A helical minibinder against a Skermanella dehydratase

The target was the 3-hydroxyacyl-ACP dehydratase of Skermanella: MTRYLDLCGEQRVRNGVFVAPLRPESYRAEHDPEFAEAGIPVYVLVEAMAQHACRASGTVLFEGRRAVPAQITNLVLAPVPAGGEYTLVATVGSRGQFGSVRCELRDTQGAVLASGTFMTSAITAAIEPRGAGEVAA

The starting binder had 69 residues: MLEYMKYMLEFIIKALLEILENQKGKKLSKEFKKEIKEETKDVLKNAKTEDELFEGENKIKKKIFKYAQ

A model of the two together, with the target as the first chain:
């Protein structure tokens, strides 16, 4: 059952870029007024971008296996009003054994309201970092 | 699937703590962060269904938000 983590609609590939609509699940409204004052809670945005990045990099780099996020860098978060239509956009690169996914949340005008670079790895690598497992000999 | 959701849970909770400290300027004590880390480990160890994992995550997020007030 993936409903709880299904914040991204169907993924489409266009010119090497992965796009999906943002689809907030029916989570119970658990928000700090500080985080919810501008609409969609920050943790929903980060989780959605992470899911999208992992799905995209799994397809491109990990033979369709599920990827997990290992690190976020350059995270930028602007207020994202509730009720709008938003698109998740991911560009997949690699850095060593990791995916390096530039992920953005865009409105219908194309403005970037949230973004970050997500380092991703295959689920097995996330349990045992490659450096530790491979170089331990 | 449950193992995948567990990895996502651990990552998201860690990211939330960093966002609160680095972007919102909230001061989170080392003791509180340790408590959250231990509670997260307990949820990850004990949750046997997706619903149990979801409820544990929500409880942890709620605790973090109340503390950061």
């Amino acid at each position: 059952m993936t409903r709880y983590l299904d914040l991204c609609g169907e993924q489409r590939v266009r010119n090497g870029v992965f796009v999906a609509p943002l689809r907030p699940e029916s989570y119970r409204a658990e928000h700090d007024p500080e985080f919810a004052e501008a609409g969609i809670p920050v943790y929903v945005l980060v989780e959605a971008m992470a899911q999208h990045a992992c799905r995209a990099s799994g397809t491109v780099l990990f033979e369709g296996r599920r990827a997990v996020p290992a690190q976020i860098t350059n995270l930028v978060l602007a207020p994202v009003p509730a009720g709008g239509e938003y698109t998740l956009v991911a560009t997949v690169g690699s850095r060593g054994q990791f995916g390096s996914v530039r992920c953005e949340l865009r409105d219908t005008q194309g403005a970037v309201l949230a973004s970050g670079t997500f380092m991703t790895s295959a689920i097995t690598a996330a349990i045992e970092p490659r450096g530790a497992g491979e170089v331990a000999a | 699937m449950l193992e995948y959701m567990k990895y996502m849970l651990e990552f998201i909770i860690k990211a939330l703590l960093e966002i609160l400290e680095n972007q919102k300027g909230k001061k989170l004590s080392k003791e509180f962060k340790k408590e959250i880390k231990e509670e997260t480990k307990d949820v990850l160890k004990n949750a046997k269904t997706e619903d149990e994992l979801f409820e544990g995550e929500n409880k942890i997020k709620k605790k973090i938000f109340k503390y950061a007030q």

The site spanned target helices bearing Y4, Y27 and V42 to Q51, and a strand running from A67 to I72. The binder's first helix laid Y4, M8 and F11 along that strand, while its third helix set F54, K61 and F65 against the target's tyrosines. Structures were computed, not measured, and every statement about binding came from a prediction of the interface. Each mutant was made from, and compared with, the best design so far, called the incumbent.

The predicted verdict on Y4→N + I12→F in the binder was little change. The asparagine gave up the tyrosine's packing on target L5, R66 and V68 and its hydrogen bond to the A67 backbone. The binder adopted a different pose, with F12 against target A50, P69, A70 and I72, where I12 had met V46 and E47. This new packing may have offset the loss. The starting design remained the incumbent.

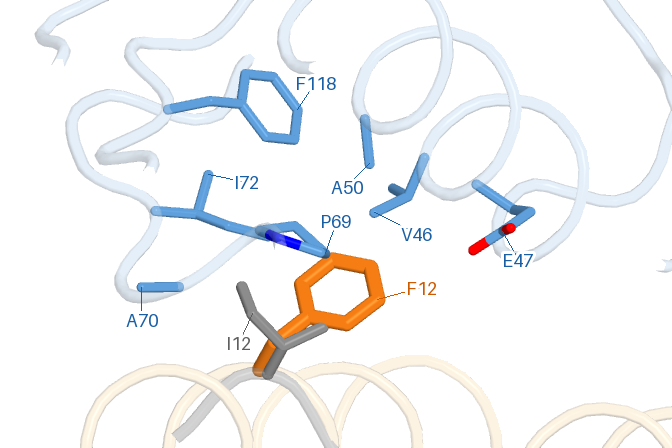
I12→F near target A50, P69 and I72, with the old binder laid onto the new pose (old side chain gray, new orange, target residues blue). Dashes in these pictures mark polar contacts in a single prediction; the text goes by what most predictions agree on, which may be fewer bonds.

Versus the incumbent, M8→S + E50→G + F54→W was predicted to bind far worse, and no reliable pose emerged. Binder M8 had lain against target A50, Q51 and P69, a surface that a small polar serine would cover poorly. However, tryptophan could have crowded target Y4 and Y27, and glycine could have loosened the third helix, so the cause was unresolved.

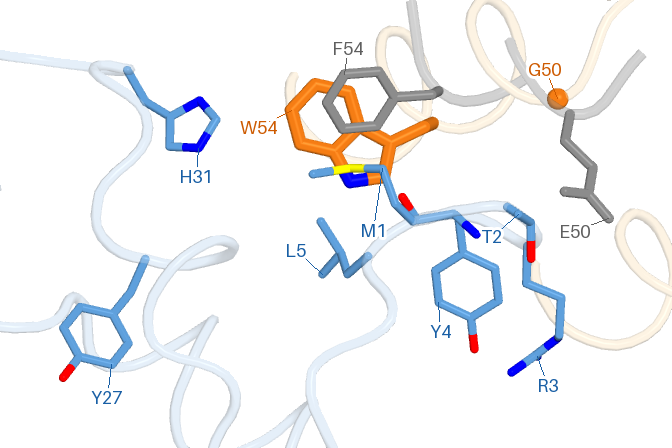
F54→W and E50→G, with target T2, Y4 and Y27.

In predicted binding, the S29→T + L44→Y mutant was improved. Both positions lay in the binder's second helix and made no persistent contact with the target before or after, so the contacts did not explain the gain. This mutant became the incumbent.

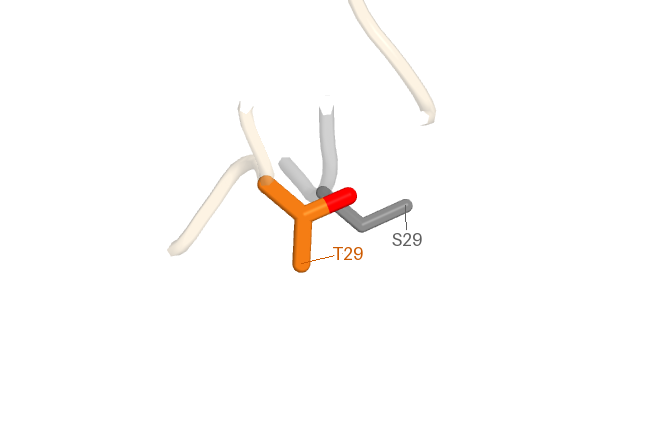
S29→T, with no target residue close enough to be drawn.

The binder bearing Y4→N + M8→A was modelled to engage the target much less tightly than the incumbent, and could not be placed with confidence. Its Y4 had rested on target R66 and A67, and M8 on E47, A50, Q51 and P69. Shrinking two side chains a helical turn apart probably removed too much packing, this time without F12 to support another pose.

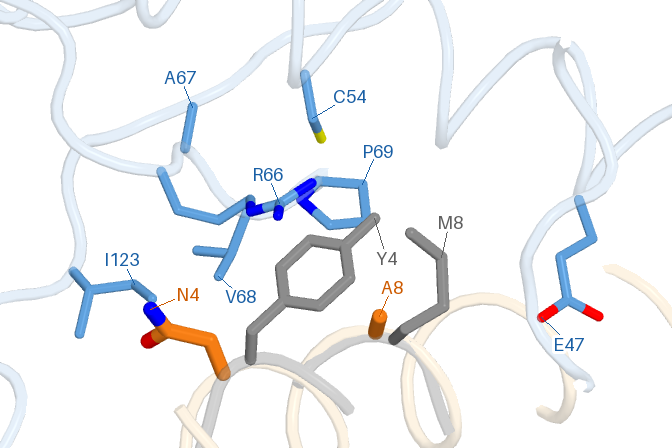
Y4→N and M8→A, laid onto the earlier pose, with target E47, R66, A67 and P69.

There was reason to expect that E10→I + N58→L + K61→Y made binding weaker. Binder Y61 still lay on target Y43, but an uncharged ring could not replace the lysine's salt bridge to E47. The pose shifted, and neither I10 nor L58 found a lasting contact. The lost charge pair was a plausible cause, though it was not tested alone.

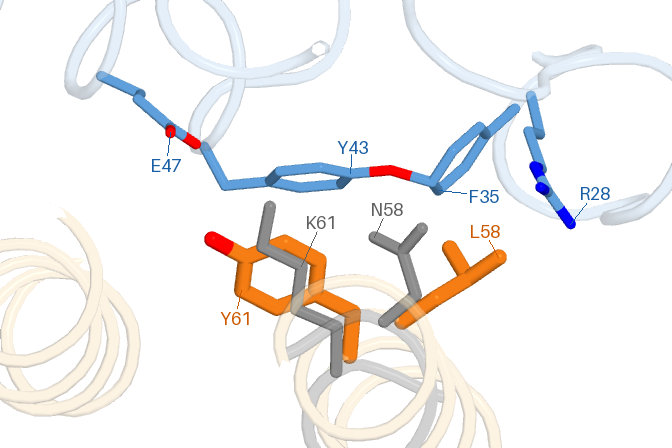
K61→Y and N58→L, with target F35, Y43 and E47.

By the model's reckoning, E10→I + K14→A + A15→V gave a stronger binder than the incumbent. Where the binder's alanine had only grazed target V46 and I72, V15 packed on V46 and G131. I10 and Y7 reached P129 in the target's tail, and A14 brushed R130 and G131. Replacing charges and adding nonpolar bulk seemed to suit this edge of the site, and all three substitutions were carried forward.

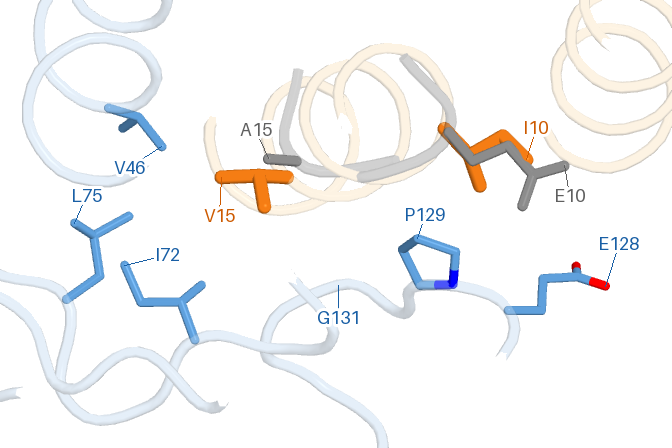
A15→V and E10→I, with target V46, I72, P129 and G131.

The computed verdict on N58→L + F65→D was a large improvement. Binder L58 packed on target Y27 and Y43, offering those rings a nonpolar partner where asparagine had made no steady contact. D65 kept the contact with Y43 but lost the one with F35. As the pose shifted, binder L16 settled on V42, F54 returned to Y27 and K61 paired with E47 again, although M8 lost some packing. Since L58 had earlier appeared in a weaker mutant, its value probably depended on its neighbors. Both substitutions entered the incumbent.

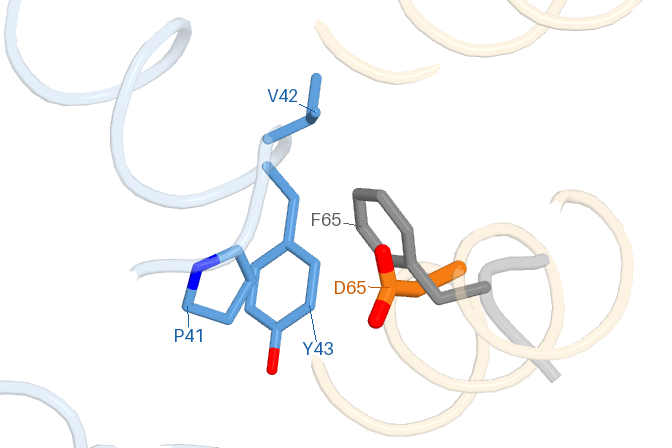
F65→D near target P41, V42 and Y43, with the old binder laid onto the new pose.

Against that incumbent, L16→A + D51→L + E55→R was expected to bind far worse. Binder L16 had covered target V42 and Y43, whereas alanine scarcely reached Y43. Position 51 lost its contact with target M1, R55 found no partner, and the pose moved. Uncovering a hydrophobic patch probably contributed, as may the loss of two negative charges from the third helix.

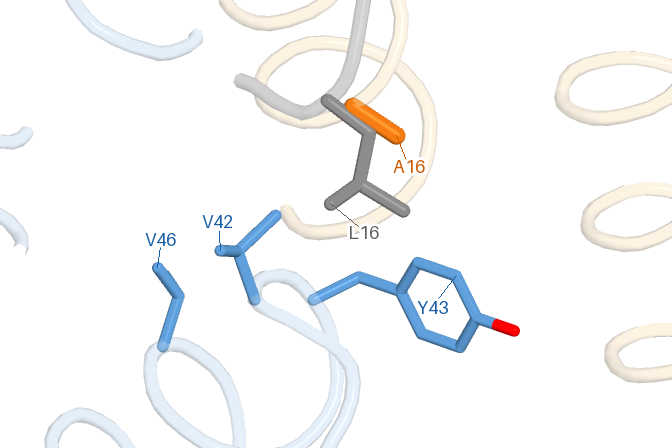
L16→A, with target V42, Y43 and V46.

In predicted binding, the M1→Y + E57→Y + L58→M mutant was severely impaired, leaving no dependable pose. Binder E57 had sat near the like-charged target E47, so removing its charge might have seemed helpful. Any benefit was evidently outweighed, perhaps by the tyrosines' bulk or by disturbing the binder's M1 on target L5 and its L58 on Y27 and Y43.

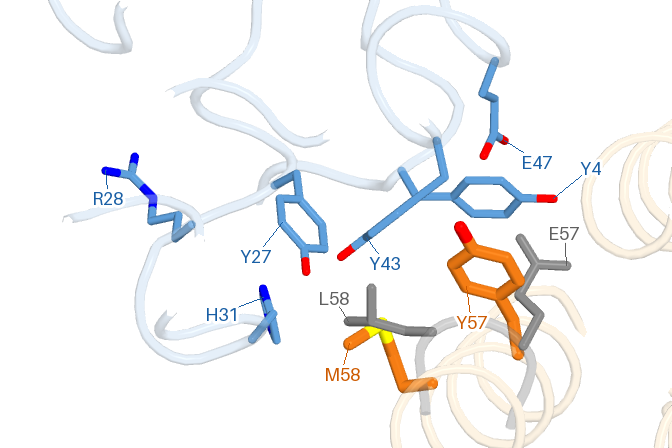
L58→M and E57→Y, with target Y27, Y43 and E47.

The binder bearing L16→F + F54→Y + K61→I was predicted to engage the target less tightly than the incumbent. F16 retained target V42 and Y43, but Y54 lost the target's Y4 and only skimmed Y27. Isoleucine could supply neither the lysine's hydrogen bond to Y27 nor its salt bridge to E47. In the shifted pose, binder L58, K62 and D65 all left Y43, suggesting that the third helix had become less well seated.

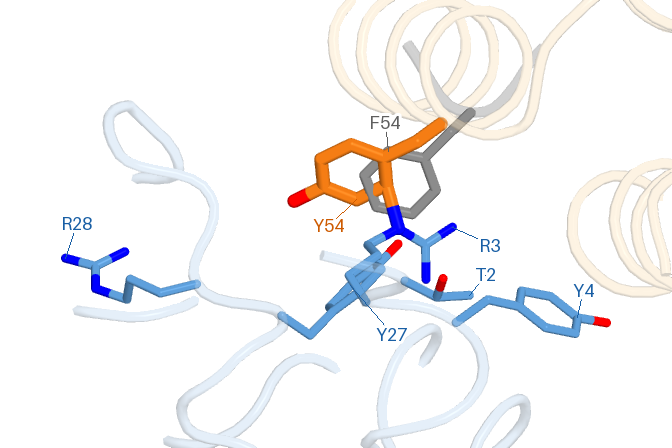
F54→Y, with target R3, Y4 and Y27.

The calculations gave reason to expect that Y4→F + I12→T + Y44→L made binding stronger. Binder F4 lost the hydrogen bond to the target's A67 backbone but stayed on R66 and V68 and gained the target's Y4, so the ring appeared to matter more than its hydroxyl. T12 left V46 and kept E47, a reasonable neighbor for a small polar side chain. Position 44 regained its original leucine, still without a steady contact. No substitution could be credited alone, and the three together made the new incumbent.

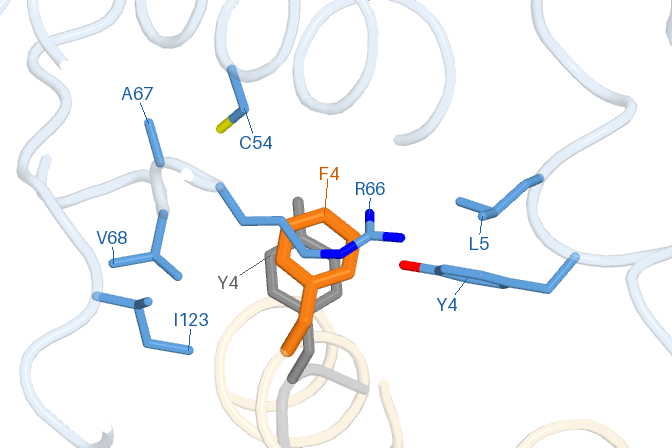
Y4→F, with target Y4, R66, A67 and V68.

By the model's reckoning, L16→M + I19→V + D65→E was a much weaker binder than the incumbent. Binder M16 lost target V42, the shorter V19 traded L75 for L77, and K62 came off Y43. E65 reached F35 and binder Q23 gained a hydrogen bond to the L75 backbone, but these did not compensate. Even conservative substitutions could apparently upset the nonpolar fit here.

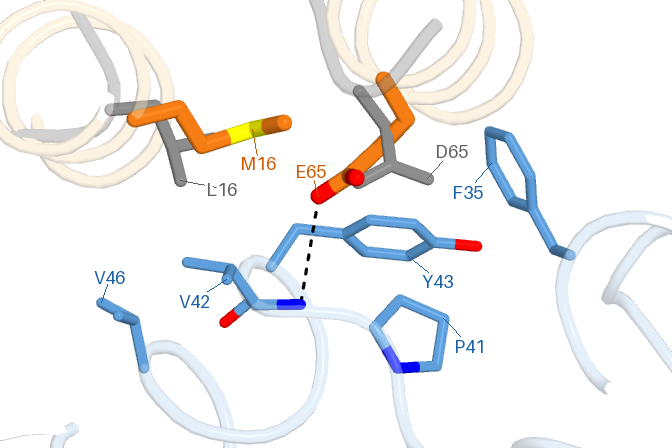
D65→E and L16→M, with target F35, V42 and Y43.

The predicted verdict on M1→W + F4→I + M5→V was much worse binding, with no credible pose. These binder positions had together covered target Y4, L5, R66 and V68. The mutant removed the ring at position 4 and introduced adjacent beta-branched residues, which favor helices less than methionine does. Either effect, or the bulky tryptophan, could have unseated this end of the helix.

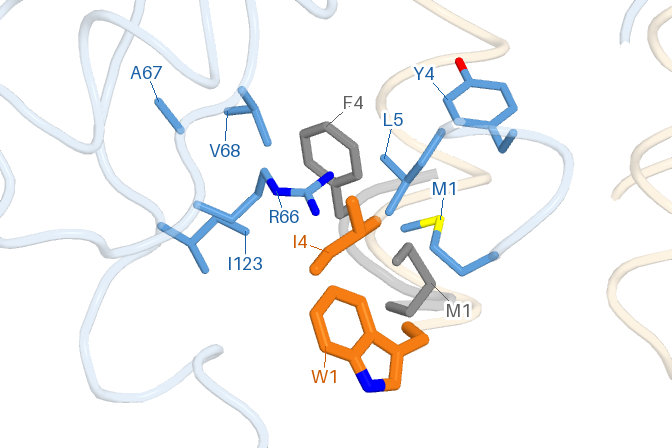
F4→I and M1→W, with target Y4, L5, R66 and V68.

Versus the incumbent, E57→R + L58→M was computed to bind far worse. Yet binder R57 turned a like-charge approach to target E47 into a salt bridge, hydrogen-bonded to Y27 and packed on all three nearby tyrosines. Meanwhile M58 left Y27, barely reaching H31 and Y43, and binder T12 and L16 lost E47 and V42 respectively. The attractive new charge pair may have come at the expense of packing in both helices.

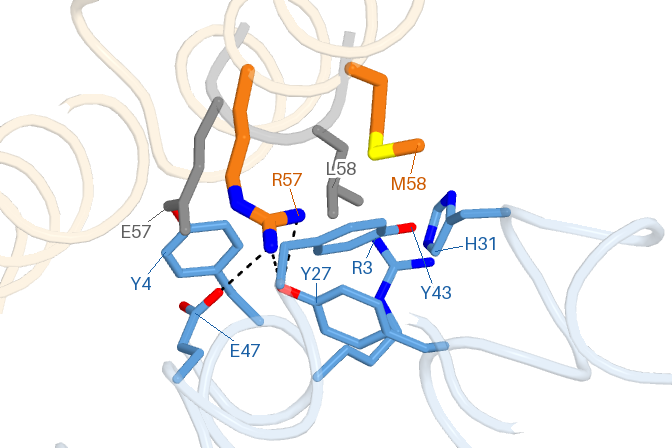
E57→R and L58→M, with target Y4, Y27, Y43 and E47.

In modelled binding, the L16→Y + K61→R + D65→G mutant was greatly impaired. Binder Y16 lost target V42, and G65 and K62 lost Y43 as the pose shifted. R61 hydrogen-bonded to Y27 but made no salt bridge with E47, so keeping the positive charge did not preserve the pairing. Glycine may also have frayed the helix end.

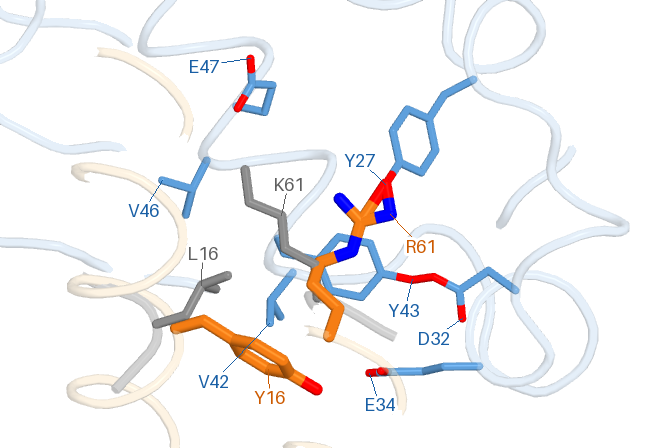
K61→R and L16→Y, with target Y27, V42, Y43 and E47.

The binder bearing E3→Q + F11→M + L16→A was expected to engage the target far less tightly than the incumbent, and its placement was uncertain. Binder F11 had spread across target P69, A70, Q71, I72 and F118, which a flexible methionine would struggle to match. The mutant also shortened L16 and altered E3 beside target I123, so the ring's share of the loss was unknown.

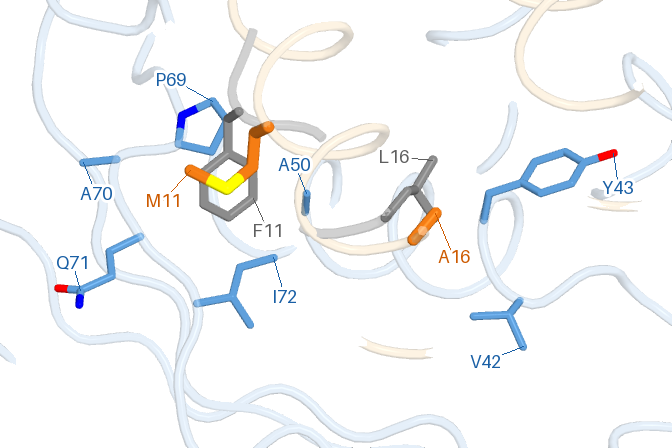
F11→M and L16→A, with target V42, Y43, P69 and I72.

The best design overall carried Y4→F + E10→I + I12→T + K14→A + A15→V + S29→T + N58→L + F65→D. It had a confidently modelled interface and was predicted to bind far better than the starting binder: MLEFMKYMLIFTIAVLLEILENQKGKKLTKEFKKEIKEETKDVLKNAKTEDELFEGELKIKKKIDKYAQ

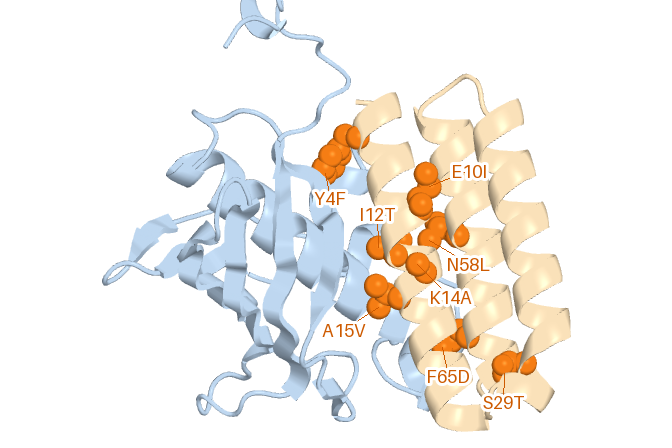
The final complex, with the target pale blue, the binder pale orange and side chains that differ from the start as orange spheres.

The predictions favored a largely nonpolar face on the binder's first helix. This meant an aromatic ring at position 4 against target R66 and V68, methionine at 8 over A50 and P69, and phenylalanine at 11 along the strand to I72. Further along, valine at 15 met target V46 and I72, leucine at 16 covered V42 and Y43, and isoleucine at 19 reached L75. On the third helix, they favored F54 and L58 against target Y27, lysine at 61 to pair with E47, and aspartate at 65 beside Y43.

The predictions disfavored mutants that shrank binder M8, replaced L16, F54 or K61, or put methionine at 58, even when new hydrogen bonds or salt bridges appeared. Because every mutant combined substitutions, these preferences were inferences about groups of changes, and the most consistent was to keep the nonpolar packing of both helices together with the lysine that met target E47.